# Nanobody substitutions against a bacterial plasmid stabilization protein

The target, a bacterial plasmid stabilization protein: MILKNVGSVPQTPIYLPEARNAVKKLPPAIKPSVKHGIERFINHPFDGKELVDELSSFRSIAIGKYRIIYMIIEKQRLIEIYFIGHRRDVYMSFKELLEKINKSPF

The starting nanobody (VHH): EVQLVESGGGLVQAGGSLRLSCAASGSFTSFLLSRWYRQAPGKQRELVASISSGGRTEYVDSVKGRFTISRDNAENTLYLQMNSLKPEDTAVYYCWDTGLRLAGGDYWGQGTQVTVSS

The two are predicted to dock like this:
């Protein structure tokens, strides 16, 4: 049973390093809307699209032309934001990051 | 700050068994691609076993059939069950995971010593 669905509990998402850097690099005109959209989605974290294949542990949401890749940690009731990018290349870029990490463990 | 902490090593006679554990300390996200490595004295650190987010396992030939990698995602714990141990398995064993690297943890733990006597 997923205890999180019994009652809604607001929580602050954790931005992992790549996502934090991506927020800093957003165009100034869109940064507030992306951050606001993220703050709104945390009240409905299961509404995000479940990803497939090597990204199957992740979900994504759309905020305009941008995509937010995140994971729900149900046991700890945490939302972790892993990657943020433009819809055109966000999934490819995140896959490439994972492959780079896995090929260079040292 | 997050660290991986290995445990479960020790001194065991050839043919014996040990179960290694790897737990995350601090705030840890989730395991993605997890691995065990080992380093014998005077040798380079080598891959031993891996388990993917989907549960697919791979092993180096020298341990196939004797070692089993597994994990408990609910407890964020990675395991290595080592059976039919040989003196050649003597090494310091280290765990590793892609999720820890994404969280900014890019170092190795202290490892856990496994010593197999004949």
């Amino acid at each position: 049973m997923i205890l999180k669905n019994v009652g809604s509990v607001p929580q602050t998402p954790i931005y992992l390093p790549e996502a934090r850097n991506a927020v800093k690099k957003l165009p100034p005109a869109i940064k507030p809307s992306v951050k606001h959209g993220i703050e709104r989605f945390i009240n409905h974290p299961f509404d995000g699209k479940e990803l497939v294949d090597e990204l199957s542990s992740f979900r994504s949401i759309a905020i305009g032309k941008y995509r937010i890749i995140y994971m729900i940690i149900e046991k700890q009731r945490l939302i972790e934001i892993y990657f943020i990018g433009h819809r055109r290349d966000v999934y490819m870029s995140f896959k490439e990051l994972l492959e780079k990490i896995n090929k260079s463990p040292f | 700050e997050v660290q991986l902490v290995e445990s479960g090593g020790g001194l065991v006679q050839a043919g014996g068994s040990l179960r290694l554990s790897c737990a995350a300390s601090g705030s840890f996200t989730s395991f993605l691609l997890s691995r065990w490595y080992r380093q014998a004295p005077g040798k380079q650190r080598e891959l031993v076993a891996s388990i993917s987010s989907g549960g697919r396992t791979e092993y180096v030939d020298s341990v196939k059939g004797r070692f089993t990698i597994s994990r408990d995602n609910a407890e964020n714990t990675l395991y290595l069950q080592m059976n039919s141990l040989k003196p050649e398995d003597t090494a310091v064993y280290y765990c590793w995971d892609t999720g820890l690297r994404l969280a900014g943890g890019d170092y190795w733990g202290q490892g856990t010593q496994v010593t197999v006597s004949s």

The site took in the target's strand residues Met71, Ile73, Glu80 and Tyr82, a helical stretch bearing Leu97, Leu98, Ile101 and Asn102, and the terminal Pro105 and Phe106. The starting nanobody met that helix with CDR1 and CDR3, while its framework lay against the tail.

All structures and outcomes here were computed, with each verdict on binding drawn from a modelled interface and none from an experiment. Numbering runs sequentially along each chain, without an antibody scheme. Substitutions are always in the nanobody, and each mutant was built on and compared with the current lead, the best design up to that point.

## 1. Ser34Tyr + Leu102Gly

Ser34 in CDR1 had no steady partner, whereas Leu102 in CDR3 sat against target Tyr82, Leu97, Leu98 and Ile101. The mutant ranked far lower than the starting design and could not be placed reliably on the target. Stripping the side chain from that hydrophobic patch was a plausible cause, though the bulky tyrosine may also have contributed.

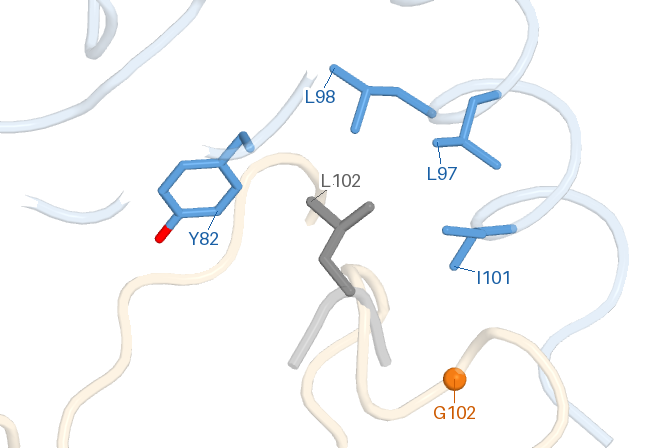
Leu102Gly laid onto the earlier pose, with the old side chain gray, the new residue orange, and target Tyr82, Leu97, Leu98 and Ile101 blue. Only one of the repeated predictions is pictured each time, with dashes for its possible hydrogen bonds; a bond that most other predictions lack is treated as absent in the text.

## 2. Gly99Tyr

Gly99 in CDR3 made no consistent contact with the target. With tyrosine there, predicted binding was stronger, and this mutant became the current lead.

Tyr99 hydrogen-bonded to target Glu80 and rested against both Glu80 and Tyr82. A ring tipped with a hydroxyl probably suited this partly aromatic, partly acidic surface. Elsewhere, nanobody Thr29 and Ser53 gained hydrogen bonds to target Glu80 and Ser57 respectively, and Leu32 reached target Met71. These gains apparently outweighed the loss of hydrogen bonds from nanobody Trp96 and Arg101 to the backbone of target Pro105.

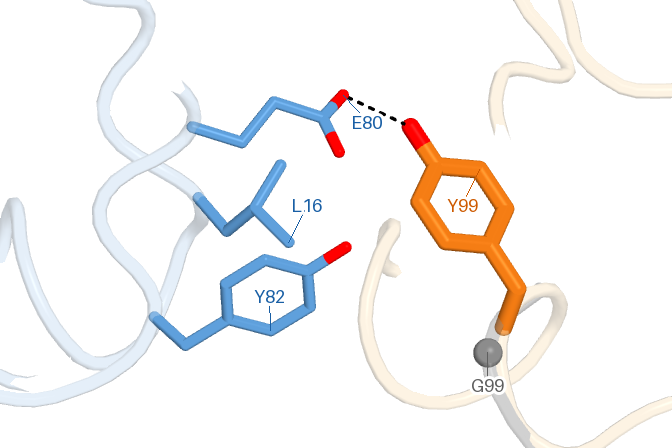
Gly99Tyr beside target Leu16, Glu80 and Tyr82.

## 3. Thr29Glu

Thr29 in CDR1 touched target Ile73 and Glu80, forming a hydrogen bond with the latter. The predicted effect was negative. Glu29 stayed against target Ile73 but bonded to target Gln76 instead, and nanobody Leu32 lost target Met71. Repulsion between the two carboxylates probably turned the new side chain away from target Glu80.

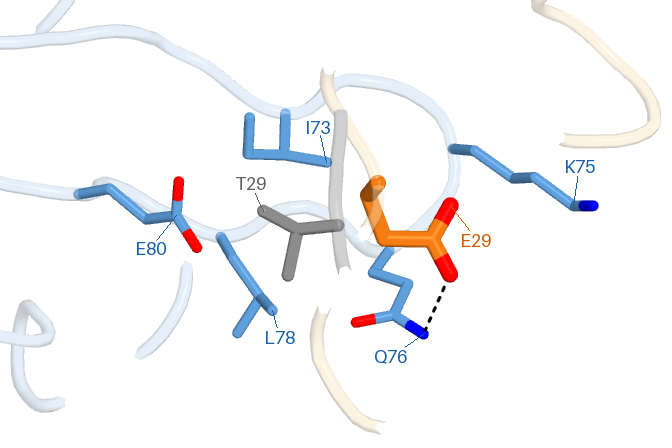
Thr29Glu with target Ile73, Gln76 and Glu80 among the surrounding residues.

## 4. Arg101Trp

Arg101 in CDR3 lay against target Ile101 and hydrogen-bonded to the backbone of target Ser104. Predicted binding was much weaker with tryptophan. No dependable pose emerged, so contacts could not explain the drop, although a broad, rigid ring may have been hard to accommodate in this loop.

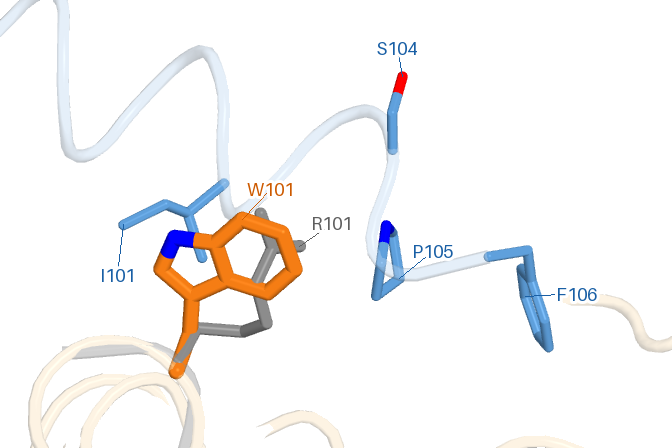
Arg101Trp near target Ile101, Ser104, Pro105 and Phe106.

## 5. Ser53Ile + Tyr99Pro

Ser53 in CDR2 hydrogen-bonded to target Ser57, while Tyr99 engaged target Glu80 and Tyr82. This pair ranked far below the current lead, and its placement was uncertain. Both substitutions removed a bonding hydroxyl, and proline may also have distorted CDR3, but their shares of the loss could not be separated.

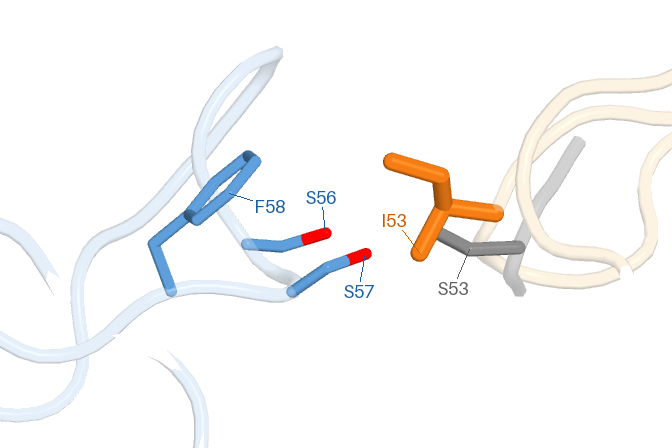
Ser53Ile superimposed on the earlier pose, with target Ser56, Ser57 and Phe58.

## 6. Leu33Ile + Arg35Trp

Both CDR1 residues contacted target Asn102, and Arg35 also hydrogen-bonded to its backbone. Together the substitutions had a strongly negative predicted effect. Ile33 only grazed that asparagine, Trp35 touched it without the hydrogen bond, and nanobody Ser53 lost its bond to target Ser57. Either the altered branching at 33 or the loss of arginine's flexible donor could have loosened the fit.

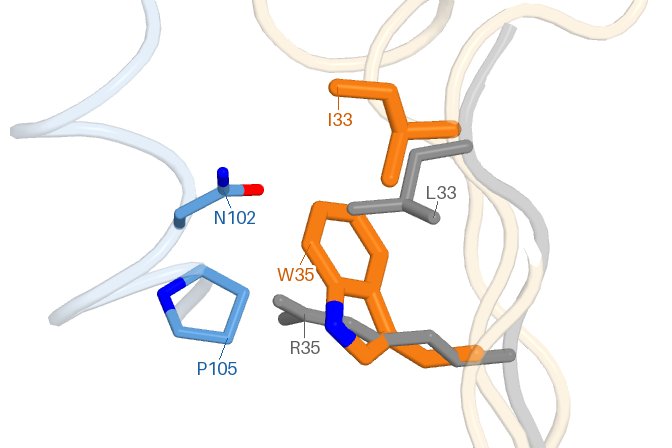
Leu33Ile + Arg35Trp with target Asn102 and Pro105.

## 7. Leu33Gly + Tyr99His

Leu33 leaned on target Asn102, and Tyr99 on target Glu80 and Tyr82. The double mutant ranked much lower. Gly33 had no steady contact, while His99 kept a hydrogen bond to target Glu80 without tyrosine's packing. Nanobody Thr29 also lost its packing on that glutamate, although Arg101 regained its bond to the backbone of target Pro105. Hydrogen bonds seemingly could not make up for the surface contact lost across these positions.

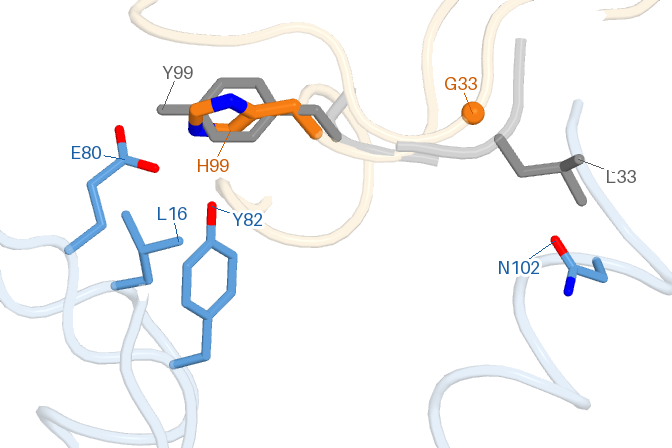
Leu33Gly + Tyr99His with target Leu16, Glu80, Tyr82 and Asn102.

## 8. Ser53Arg + Leu102Phe

Ser53 bonded to target Ser57, and Leu102 occupied the hydrophobic patch around target Leu98. Predicted binding came out weaker. Arg53 kept the hydrogen bond and added packing against target Ser57 and Met71, while Phe102 retained leucine's partners and reached target Phe94. However, framework Arg45 lost target Phe106. The larger side chains may have gained local contacts at the expense of the overall fit.

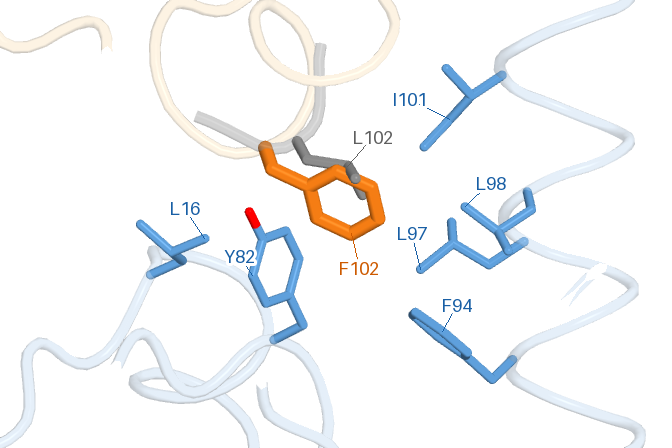
Leu102Phe among target Leu16, Tyr82, Phe94, Leu97, Leu98 and Ile101.

## 9. Ser30Val + Leu33His

In CDR1, Ser30 only brushed target Met71 and Ile73, while Leu33 contacted target Asn102. The ranking was essentially unchanged, and neither substitution was carried forward. Val30 settled against both hydrophobic residues, and His33 kept its contact with the asparagine and added a hydrogen bond. The contacts did not explain the lack of gain: both changes could have been neutral, or one could have offset the other.

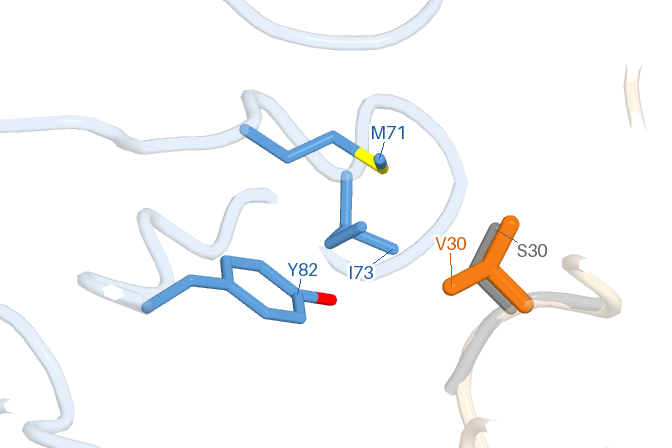
Ser30Val facing target Met71, Ile73 and Tyr82.

## 10. Ser30Ile + Arg101Pro

Ser30 still skimmed target Met71 and Ile73, and Arg101 touched target Ile101 and bonded to the backbone of target Ser104. The predicted effect was positive, so both substitutions joined Tyr99 in the current lead.

Ile30 packed against target Met71 and Ile73, while Pro101 kept the contact with target Ile101 and gave up the hydrogen bond. Nanobody Thr98 and Tyr107 gained packing on target Asn102 and Pro105 respectively, and Leu32 lost target Phe58. Isoleucine plausibly covered the nonpolar strand surface better, and proline may have steadied CDR3, but neither was tested alone.

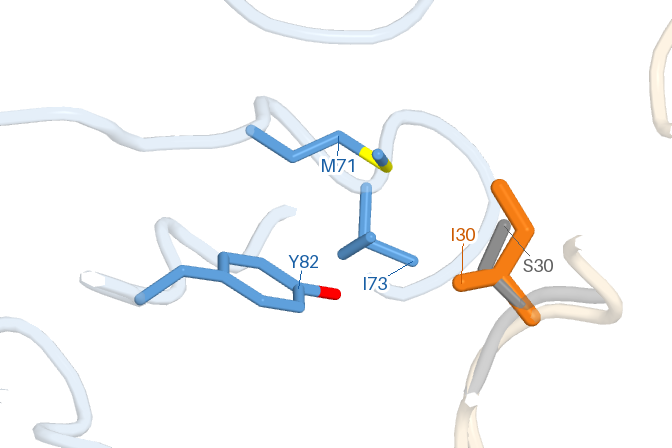
Ser30Ile facing target Met71, Ile73 and Tyr82.

## 11. Arg35Thr + Leu102Ile

Arg35 held the backbone of target Asn102, and Leu102 contacted target Tyr82, Leu97, Leu98 and Ile101. Predicted binding was far weaker. Thr35 found no steady partner, Ile102 missed target Leu97, the pose shifted, and nanobody Tyr107 came off target Pro105. Threonine was probably too short to stand in for arginine, and isoleucine's earlier branch may have fitted the patch less well.

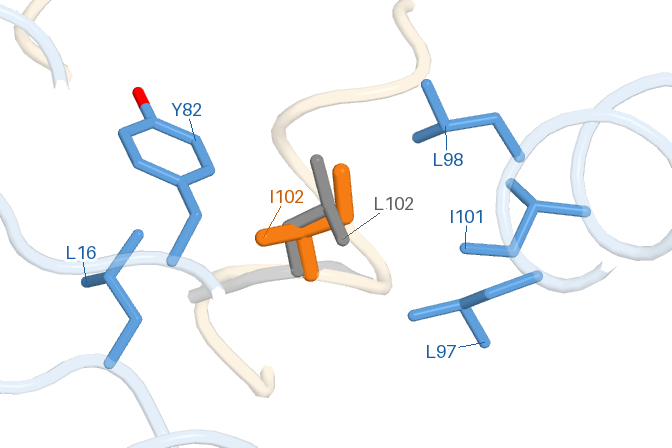
Leu102Ile with target Leu16, Tyr82, Leu97, Leu98 and Ile101.

## 12. Thr29Ile + Thr98Asn

Thr29 lay against target Ile73, Gln76 and Glu80, bonding to the glutamate, while Thr98 in CDR3 touched and hydrogen-bonded to target Asn102. Replacing both threonines ranked far lower and left no credible pose. Isoleucine lacked the hydroxyl for the first bond, and asparagine may have had the wrong geometry for the second. Either could have driven the result.

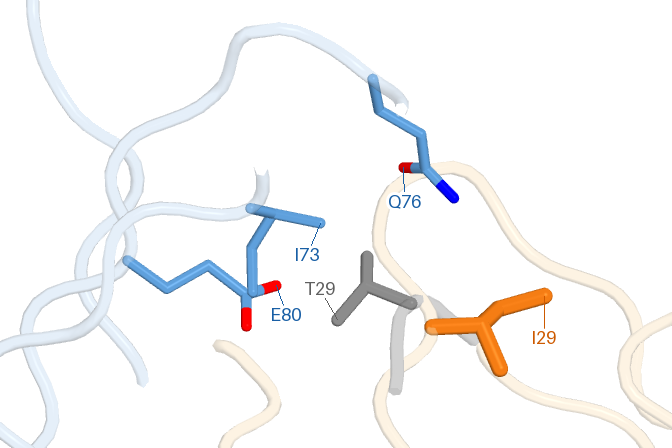
Thr29Ile overlaid on the earlier pose, with target Ile73, Gln76 and Glu80.

## 13. Thr98Gly

Thr98 supplied both packing and a hydrogen bond at target Asn102. Predicted binding was weaker with glycine, which made only glancing contact with target Ile101 and Asn102. As a single substitution, this suggested that the small polar side chain itself contributed, though extra loop flexibility may also have mattered.

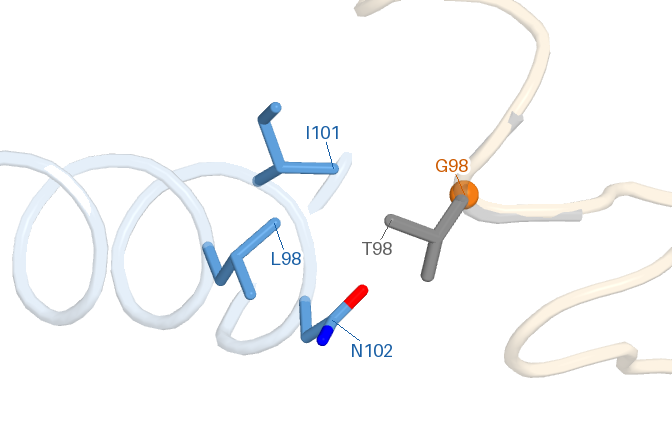
Thr98Gly beside target Leu98, Ile101 and Asn102.

## 14. Ala103Pro

Ala103 in CDR3 made only faint contact with target Leu16 and Pro17. The predicted effect was strongly negative, and the complex had no well-defined arrangement. With so little contact to lose, a backbone effect seemed likelier: proline may have disturbed the loop shape that presented neighboring Leu102.

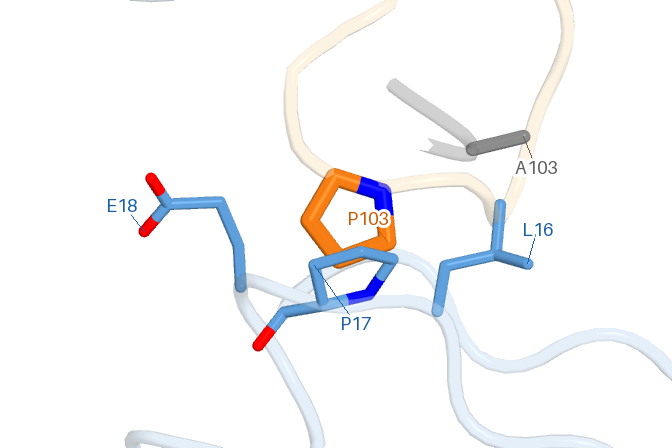
Ala103Pro laid onto the earlier pose, near target Leu16, Pro17 and Glu18.

## 15. Tyr99Lys

Tyr99 hydrogen-bonded to target Glu80 and packed against it and target Tyr82. The lysine mutant ranked lower. Lys99 formed a salt bridge with target Glu80 and a hydrogen bond to target Tyr82, but the ring's packing was gone, and nanobody Tyr107 lost target Pro105. Charge pairing apparently did not repay those losses, perhaps because charged groups are costly to take out of water.

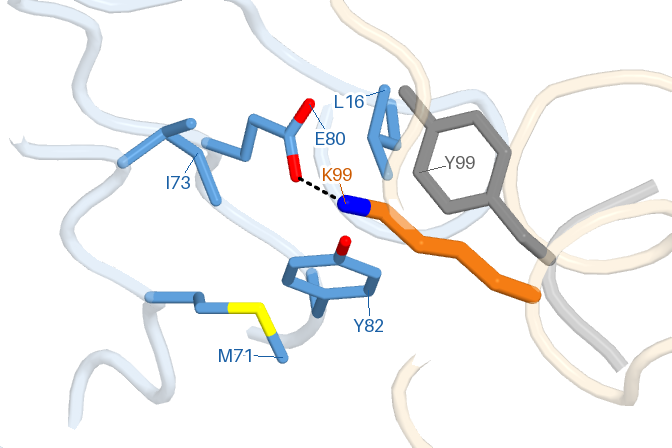
Tyr99Lys with target Leu16, Met71, Ile73, Glu80 and Tyr82.

## 16. Leu102Phe

This time phenylalanine was the only change, replacing the leucine that met target Tyr82, Leu97, Leu98 and Ile101. Predicted binding was much weaker. Phe102 kept those partners and again added target Phe94, while nanobody Tyr107 lost target Pro105. As in mutant 8, a contact with the target's tail disappeared, suggesting that the larger ring altered how the nanobody sat. The contacts alone did not account for the size of the drop.

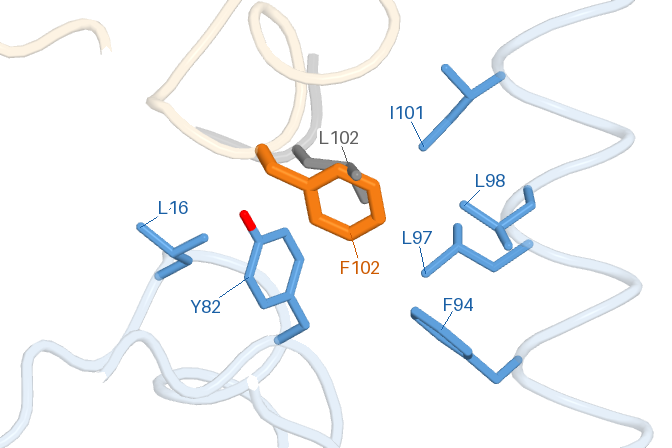
Leu102Phe surrounded by target Leu16, Tyr82, Phe94, Leu97, Leu98 and Ile101.

## 17. Thr98Pro

Thr98 sat against target Asn102 and hydrogen-bonded to it. With proline, the design ranked far lower and yielded no trustworthy pose. Like glycine, proline removed the hydroxyl, but it also constrained the backbone and removed its amide hydrogen, which may explain the larger penalty.

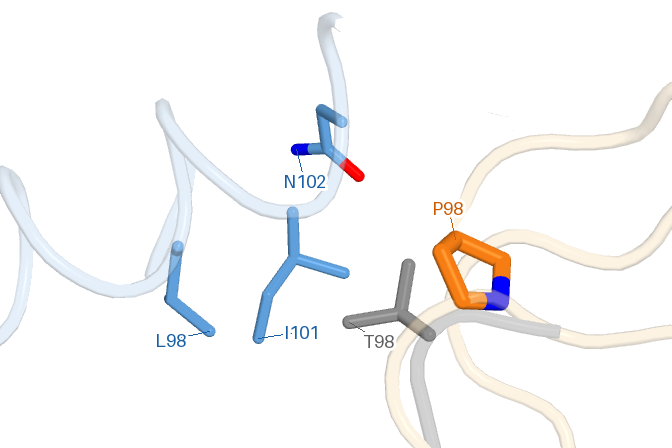
Thr98Pro near target Leu98, Ile101 and Asn102.

## The best design and what this target wants

Mutant 10, carrying Ser30Ile + Gly99Tyr + Arg101Pro, was the best overall. It ranked far higher than the starting nanobody, and its interface was predicted with confidence.

Its sequence: EVQLVESGGGLVQAGGSLRLSCAASGSFTIFLLSRWYRQAPGKQRELVASISSGGRTEYVDSVKGRFTISRDNAENTLYLQMNSLKPEDTAVYYCWDTYLPLAGGDYWGQGTQVTVSS

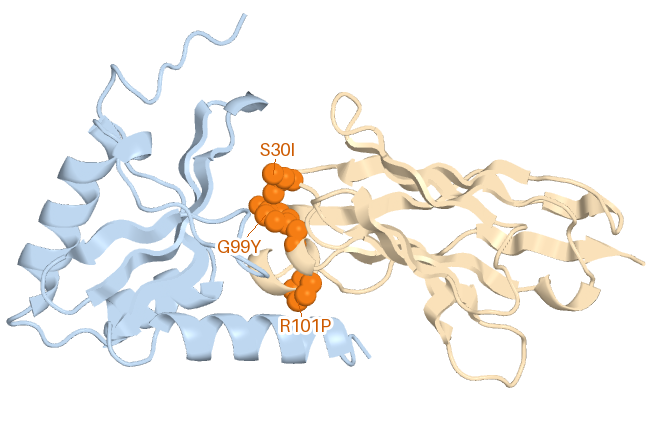
The whole final complex, with the target pale blue, the nanobody pale orange, and the side chains from Ser30Ile + Gly99Tyr + Arg101Pro as orange spheres.

On the target's strands, the predictions favored packing combined with uncharged hydrogen-bond donors. Nanobody Tyr99, the only improvement isolated by a single substitution, offered both to the surface formed by target Glu80 and Tyr82, and Thr29 supplied another bond to that glutamate. Hydrophobic Ile30 covered target Met71 and Ile73, although its gain could not be separated from that of Pro101.

On the target's helix, they favored leucine at nanobody position 102 for the hydrophobic patch, with the small hydroxyl-bearing Thr98, the long donor Arg35 and Leu33 gathered around target Asn102. Nanobody Tyr37, Arg45, Trp96, Tyr107 and Trp108 enclosed the target's Pro105 and Phe106. Those positions were never varied, but several lower-ranking mutants lost a contact there.

The predictions argued against an acidic residue facing target Glu80 and, in the nanobody, against large aromatics at 101 or 102, giving up tyrosine's packing at 99, glycine at 98, and proline at 98 or 103. They favored side chains that fitted their own patch while preserving the rest of the interface, and an extra contact or salt bridge was not enough by itself.